Mutating a minibinder against a Spirochaetales 8-oxo-dGTP diphosphatase

Target, 8-oxo-dGTP diphosphatase from Spirochaetales: MKDAIQNVAAGIFIKDRQVLIAQRNRTTRNPAFRGLWEFPGGKQEEGETILQCLEREIMEEFAVRCRADKILIESPYAYDFGAINLVGISGELLDENLTLTVHDAYRWVRIEDLPNYAFPPADLPLIEHIKNLR

Starting binder: SEEDEEEFAEMLAELKELEAELRAARARKAAGEDTPEVREEIEDLFDEAWALVFEMERLYKEDRPELYERFEEALQ

The predicted pose of the binder on its target:
């Protein structure tokens, strides 16, 4: 754990009680994650804030601008080989016309329907947080 | 079950191998081989290791906590 902690942004975009989720590419290197759903985002790069990271990742993955608002939750994980911090970030898409570049699909789903989708376990705390939003 | 134990052992061995590869790639970068190719290798190994950690959590943390505890101890 002497190397840098890798922050990973996860975007939470809610509209009319629906949240954006995206389905992982079926050619993803690790078969355990193929076809799983996730909140879109990615790894923070040097020279940017985690909010800027989310805005950059959304442009890269969906070709739309967004405004990242605030951190909702952080989920740190650490072992000798490395550490990550999964950062759930609220935001707003500034365009409705999403173009998939790396995901197989996207959906706007009702928050109460999130349990019907397969997510990586690391996203479960974020899902619980989302279910408790007012 | 014996099948669960065998599968657990295989996944743990794979993770330990990924850890070793990651450590070696990071050592090469620190020694001066800081190229786009080495950076990509580190990123891929890091992602693969975390994917396996999260898969082990999915399979064992709730349903087989004794195996999950062994897994976490082995990584420390």
């Amino acid at each position: 754990m002497k190397d840098a902690i890798q922050n990973v942004a996860a975007g939470i975009f809610i509209k009319d009680r629906q949240v954006l989720i995206a389905q992982r590419n079926r050619t993803t290197r690790n078969p355990a994650f193929r076809g799983l759903w996730e909140f879109p985002g990615g790894k923070q790069e040097e020279g940017e804030t985690i909010l800027q990271c989310l805005e950059r990742e959304i442009m890269e993955e969906f070709a739309v601008r967004c405004r990242a608002d605030k951190i909702l939750i952080e989920s740190p994980y650490a072992y000798d080989f490395g550490a990550i911090n999964l950062v759930g970030i609220s935001g707003e898409l500034l365009d409705e016309n999403l173009t998939l570049t790396v995901h197989d699909a996207y959906r706007w789903v009702r928050i109460e329907d999130l349990p019907n989708y397969a997510f990586p376990p690391a996203d479960l705390p974020l899902i619980e947080h989302i279910k408790n939003l007012r | 079950s014996e099948e669960d134990e065998e599968e657990f052992a295989e996944m743990l061995a794979e993770l330990k191998e990924l850890e070793a590869e990651l450590r070696a790639a990071r050592a090469r970068k620190a020694a001066g081989e800081d190229t786009p190719e080495v950076r990509e290798e580190i990123e891929d190994l890091f992602d693969e290791a975390w994917a396996l950690v999260f898969e082990m959590e999915r399979l064992y943390k709730e349903d087989r906590p004794e195996l999950y505890e062994r897994f976490e101890e082995a990584l420390q």

All structures and effects here were computed by comparing predicted interfaces, and none was measured.

1. The first mutant carried p.Leu75Ile, in the binder's third helix, where leucine rested against the target's Tyr79. My guess from the prediction was that it left binding unchanged. Isoleucine reached the same tyrosine, so a hydrophobic side chain of equal size apparently served equally well. The starting sequence remained the working design.

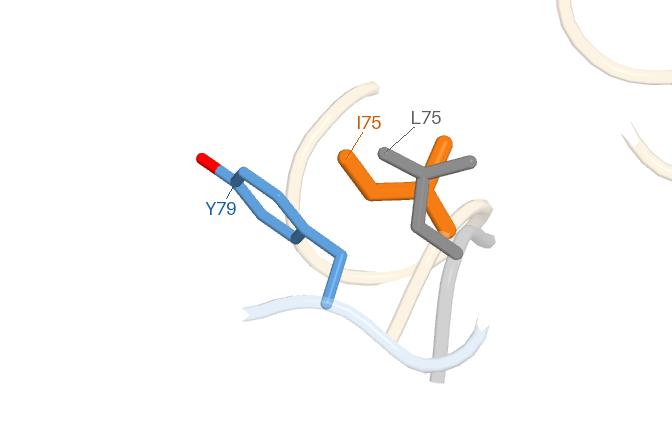
The p.Leu75Ile site beside Tyr79, with the old side chain in gray, the new one in orange and the target in blue. Here and below, any dashes link polar atoms that lie close in one sampled model; the text counts only contacts that most of the models share.

2. In the second helix, p.Ala49Gly removed a methyl group that lay against the target's Phe81. Given this mutation, the model expected diminished binding. It could no longer place the binder with confidence, so there were no new contacts to interpret. Glycine may have both left a gap beside the ring and loosened the helix. Ala49 stayed.

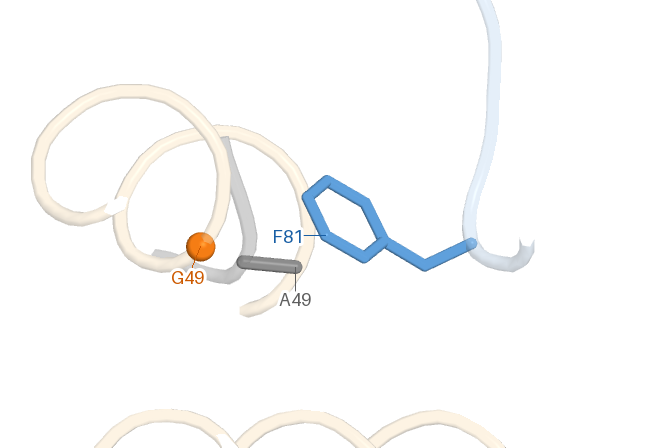
Binder mutation p.Ala49Gly and the target's Phe81.

3. Next came p.Trp50His, at a second-helix tryptophan that spread across the target's Tyr77, Tyr79 and Phe81 through Ile84. What it did, basically, was leave predicted binding as it was. Histidine kept only Tyr79 and Ile84, but made a hydrogen bond to that tyrosine. Elsewhere, the binder's Phe46 traded Gln6 for Phe81, while its Phe54 and Arg58 lost Ile84 and Pro121, respectively. The hydrogen bond may have offset some lost packing, but with no net gain, Trp50 was retained.

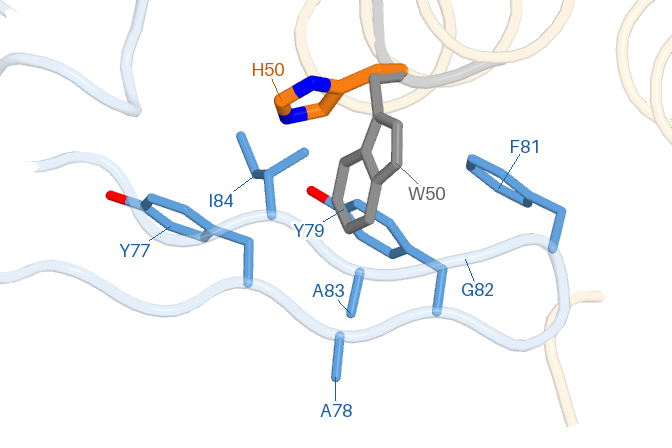
Binder mutation p.Trp50His with the target's Tyr77 through Ile84 stretch, including Tyr79 and Phe81.

4. The mutation p.Glu72Thr shortened a third-helix side chain that only grazed the target's Tyr79. With it in place, predicted binding was about the same as for the working design. Threonine was just as peripheral, which suggested that the position contributed little in this pose. The mutation was not kept.

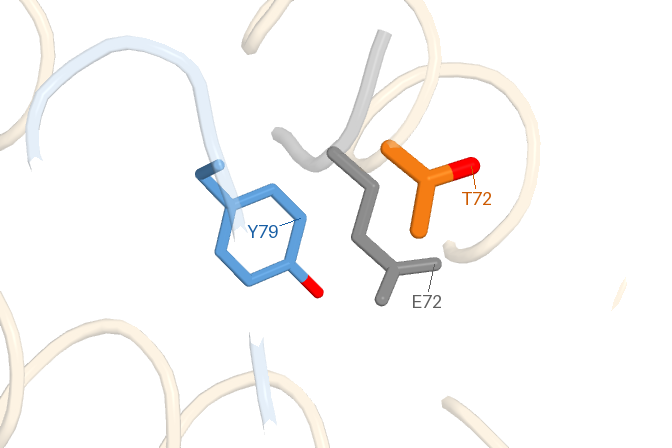
Binder mutation p.Glu72Thr near the target's Tyr79.

5. Back in the second helix, p.Val53Asp replaced a valine that sat against the target's Tyr79 and Phe81. With aspartate in place, the binder was predicted to underperform the working design. No reliable docked arrangement emerged. A plausible reason was the cost of stripping water from a carboxylate to bury it between aromatic rings, so Val53 stayed.

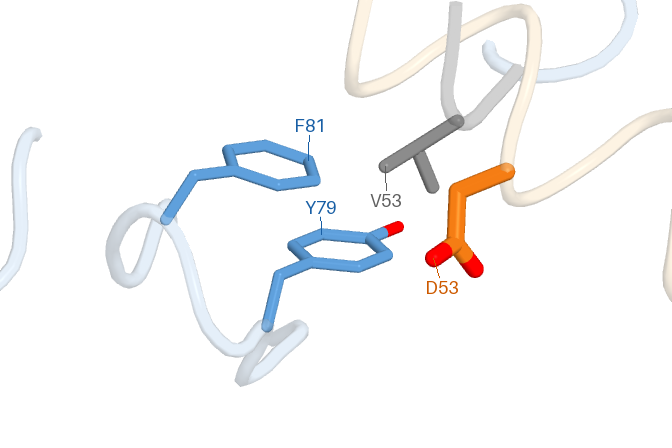
Binder mutation p.Val53Asp with the target's Tyr79 and Phe81.

6. The mutation p.Glu43Asn removed the charge from a second-helix glutamate that formed a salt bridge with the target's Lys43. If this change was made, the model suggested, binding would be comparable. Asparagine hardly reached the lysine. The binder's Asp47 also paired with Lys43, which may have made the glutamate dispensable. The working design kept Glu43.

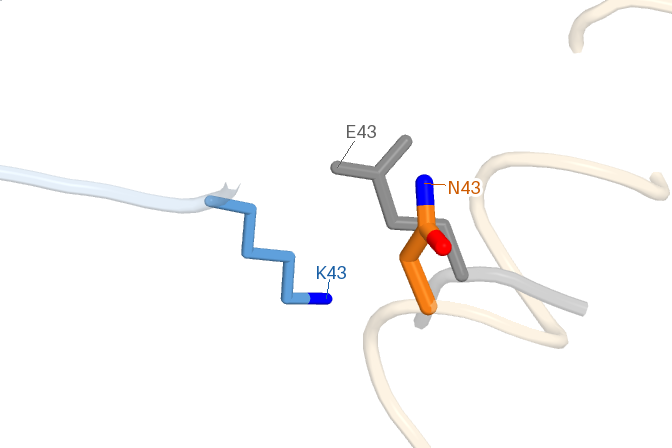
Binder mutation p.Glu43Asn and the target's Lys43.

7. In the first helix, p.Glu19Gly deleted a side chain that leaned on the target's Phe81. My reading of the prediction was that binding stayed where it had been. Glycine made only marginal contact, and the binder's Leu22 also lost Phe81. However, its Leu15 picked up that ring, Phe71 met Tyr79, and Leu75 formed a backbone hydrogen bond with the target's Asp80. Those gains may have balanced the losses. The mutation was not carried forward.

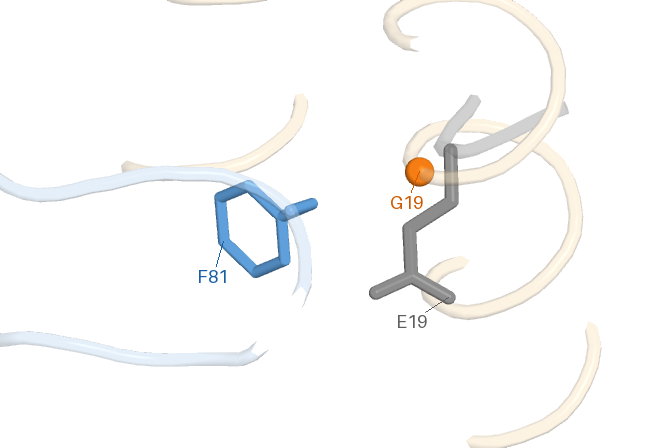
Binder mutation p.Glu19Gly beside the target's Phe81.

8. With p.Leu75Asp, a short acidic side chain replaced the third-helix leucine resting on the target's Tyr79. Given that swap, the model expected unaltered binding. Aspartate still touched Tyr79 and hydrogen-bonded to the backbone of the target's Asp80, while the binder's Phe46 gained Phe81 and its Phe71 gained Tyr79. These additions plausibly made up for the loss of hydrophobic character. The starting sequence was still the working design.

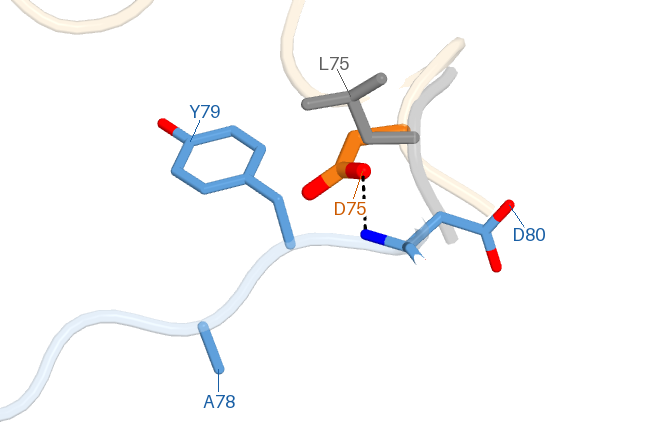
Binder mutation p.Leu75Asp with the target's Ala78, Tyr79 and Asp80.

9. Also in the third helix, p.Phe71Met exchanged a ring that just brushed the target's Tyr79 for a flexible chain. What this did, basically, was boost predicted binding. Methionine itself was no more involved, but the binder's Glu72 now lay against Tyr79, and its Leu75 added both Phe81 and a backbone-to-backbone hydrogen bond with Asp80. The benefit therefore looked indirect, perhaps because the slimmer residue let the helix settle against the target's loop. This mutant became the working design.

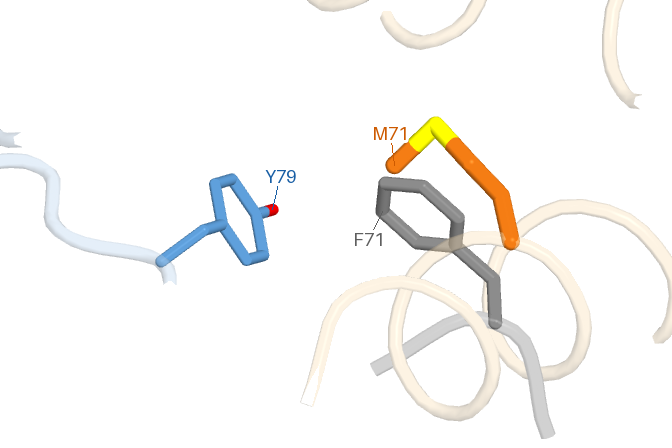
Binder mutation p.Phe71Met near the target's Tyr79.

10. On that new background, p.Glu19Asp shortened the first-helix glutamate lying against the target's Phe81. With aspartate in place, predicted binding was weaker than for the working design. Only a faint contact with the ring remained. Lost packing alone was an unconvincing explanation, since glycine had been tolerated, albeit before Met71 was introduced. A carboxylate held close to the backbone may have suited the helix or the nearby aromatic surface poorly. Glu19 stayed.

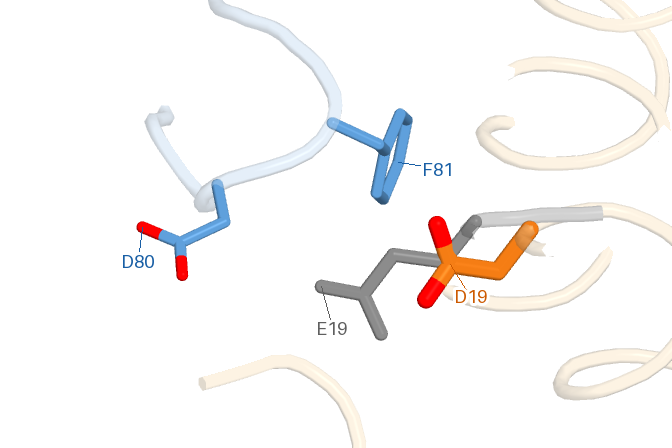
Binder mutation p.Glu19Asp with the target's Asp80 and Phe81.

11. The mutation p.Leu75Glu altered the third-helix leucine that by now touched the target's Tyr79 and Phe81 and shared a backbone hydrogen bond with Asp80. With glutamate in place, the binder fell short of the working design in the prediction. Only the Tyr79 contact survived at this position, and the binder's Glu72 came away from that ring. Aspartate had been tolerated earlier, but it had found a hydrogen bond of its own, and leucine had probably become more valuable since Met71 arrived. Leu75 was retained.

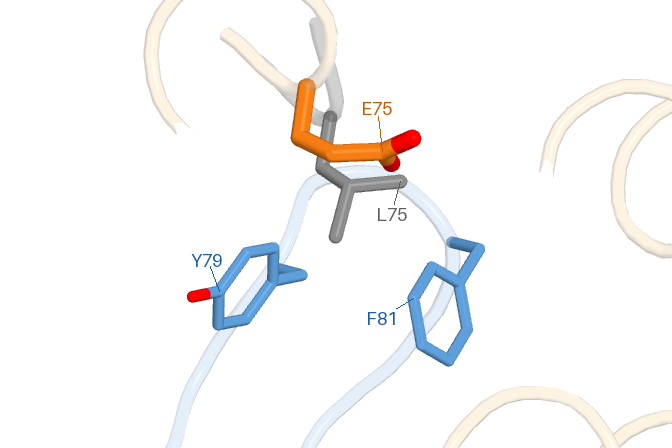
Binder mutation p.Leu75Glu with the target's Tyr79 and Phe81.

12. In the second helix, p.Glu55Leu replaced a glutamate that had no consistent target partner in the working design. If this mutation was made, binding was likely to be better, according to the model. Leucine nestled against the target's Phe33 and Pro121, nonpolar surfaces that presumably suited it more than a charge. The pose shifted too: the binder's Leu18 met Arg29, Glu21 formed a salt bridge with that arginine, and Glu48 hydrogen-bonded to Thr28. The binder's Phe46 lost Gly82 and its Val53 lost Tyr79. Leu55 joined Met71 in the working design.

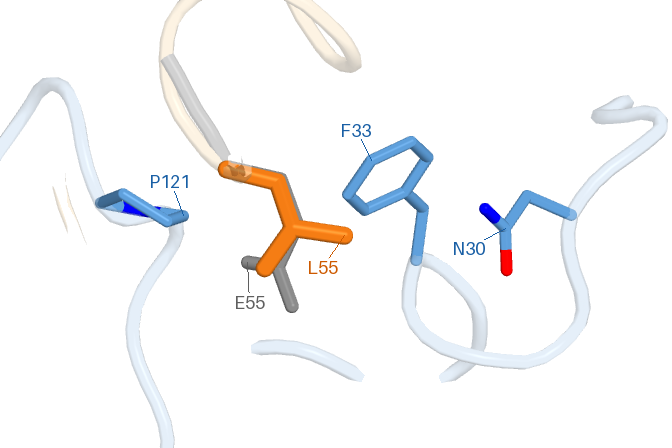
Binder mutation p.Glu55Leu, with the old binder laid onto the new pose, near the target's Asn30, Phe33 and Pro121.

13. The mutation p.Asp47Leu put a hydrophobic residue where a second-helix aspartate formed a salt bridge with the target's Lys43. My guess, following the model, was that it weakened binding. Leucine touched the lysine but could not pair with its charge. The binder's Glu48 lost hydrogen bonds to Thr28 and the Asn30 backbone, and Trp50 lost Gly82. New packing by the binder's Glu43 and Phe46 apparently did not compensate. Of the acids facing Lys43, Asp47 seemed the more important, and it stayed.

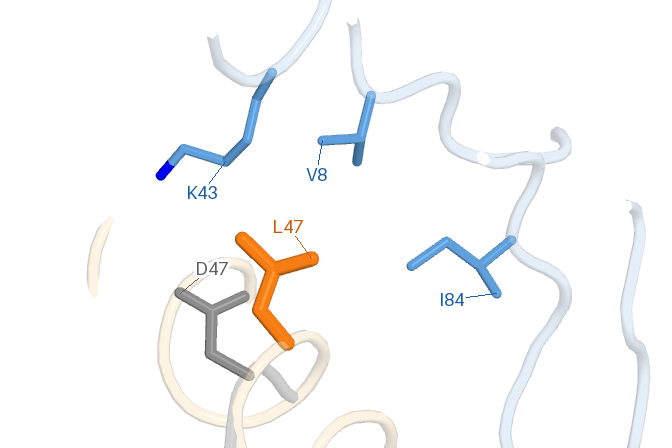
Binder mutation p.Asp47Leu with the target's Val8, Lys43 and Ile84.

14. Next door, p.Phe46Trp enlarged a second-helix ring that lay against the target's Gln6 and Ile84. Given this mutation, the model expected greatly improved binding. Tryptophan kept both partners and also reached the target's Lys43. The binder's Arg26 gained a salt bridge with Asp3 and its Glu43 regained one with Lys43, although Glu48 lost its hydrogen bond to the Asn30 backbone. The broader indole probably filled the site more completely and gave the lysine an aromatic face to lie along. Trp46 was added to the working design.

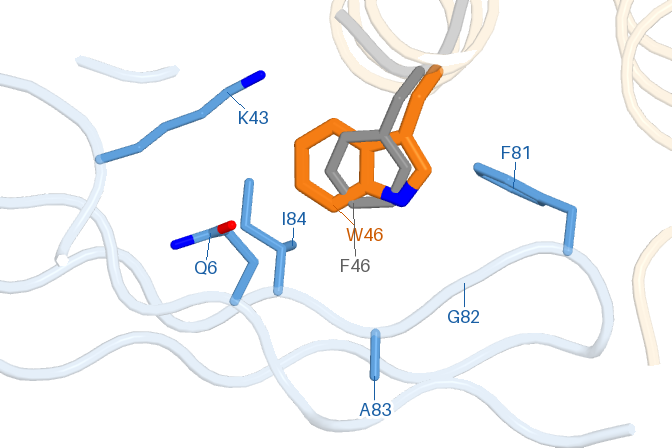
Binder mutation p.Phe46Trp with target residues including Gln6, Lys43, Phe81 and Ile84.

15. In the first helix, p.Glu14Lys reversed the charge of a residue at the fringe of the target's Arg29. What it did, basically, was reduce predicted binding. Lysine found no lasting partner, the binder's Leu18 and Glu21 both lost Arg29, and its Glu48 lost the hydrogen bond to Thr28. Repulsion between the positive charges may have disturbed this whole patch, even though the original contact was slight. Glu14 was kept.

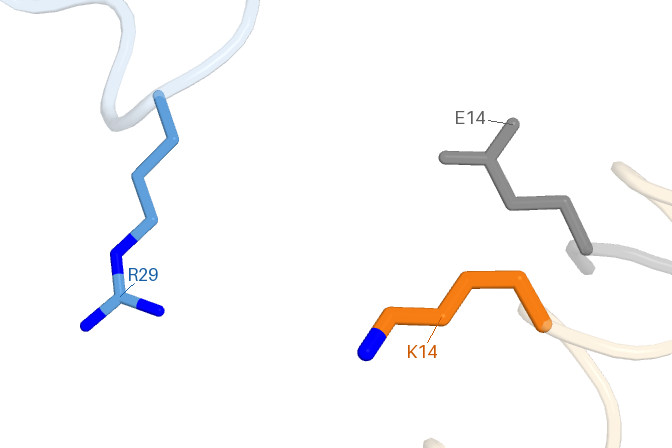
Binder mutation p.Glu14Lys and the target's Arg29.

16. The mutation p.Leu75Gln put a neutral polar group in place of the third-helix leucine, which still touched the target's Tyr79 and Phe81 and bonded to Asp80 through its backbone. With glutamine in place, predicted binding was far weaker than for the working design. Glutamine lay against Tyr79 and Asp80 but had neither the Phe81 contact nor the backbone bond. The binder's Phe54 lost Ile84 and its Glu57 lost Tyr77, while Trp50 gained Ala78, and Val53 and Met71 gained Tyr79. As with glutamate, leucine's hold on the loop seemed hard to replace, though the contacts did not fully explain the size of the drop. Leu75 stayed.

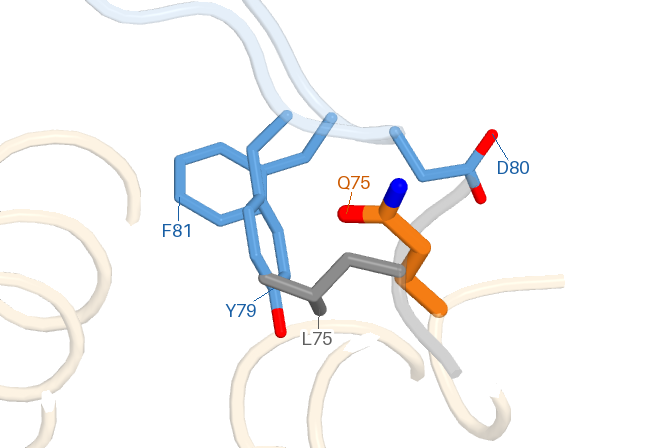
Binder mutation p.Leu75Gln with the target's Tyr79, Asp80 and Phe81.

The best design overall combined p.Phe71Met, p.Glu55Leu and p.Phe46Trp. It was predicted to bind far better than the starting sequence, with a confidently modelled interface.

Final binder: SEEDEEEFAEMLAELKELEAELRAARARKAAGEDTPEVREEIEDLWDEAWALVFLMERLYKEDRPELYERMEEALQ

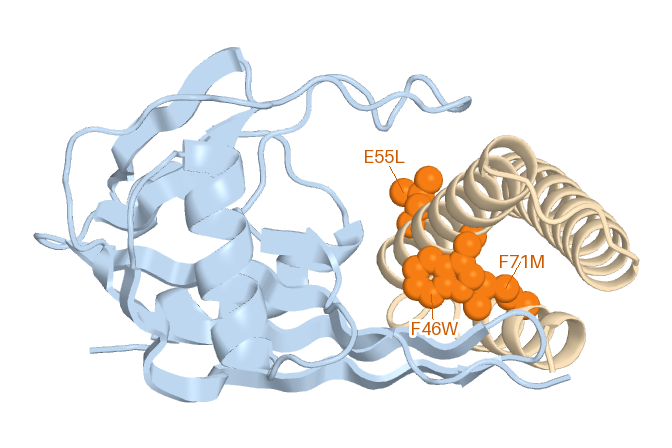
The whole final complex, with the target in pale blue, the binder in pale orange and the side chains that differ from the start as orange spheres.

For this target, the predictions favored nonpolar cover over its Tyr77 to Ile84 stretch, supplied mainly by the binder's second helix. That meant a large aromatic at binder position 46, small nonpolar residues at 49 and 53 against Phe81, and a ring at 50, where histidine matched tryptophan early on. Leucine at 55 extended the cover to the target's Phe33 and Pro121, alongside the binder's Phe54, which was never varied. In the third helix, the model preferred methionine at 71 and, with that present, leucine at 75.

Around this core, the predictions favored acidic binder residues facing the target's positive charges: Asp47 at Lys43, and Glu14 and Glu21 near Arg29. Positions 43 and 72 were more forgiving when tested on the starting design. The changes to avoid were glycine at 49, aspartate at 19 or 53, leucine at 47, lysine at 14, and glutamate or glutamine at 75.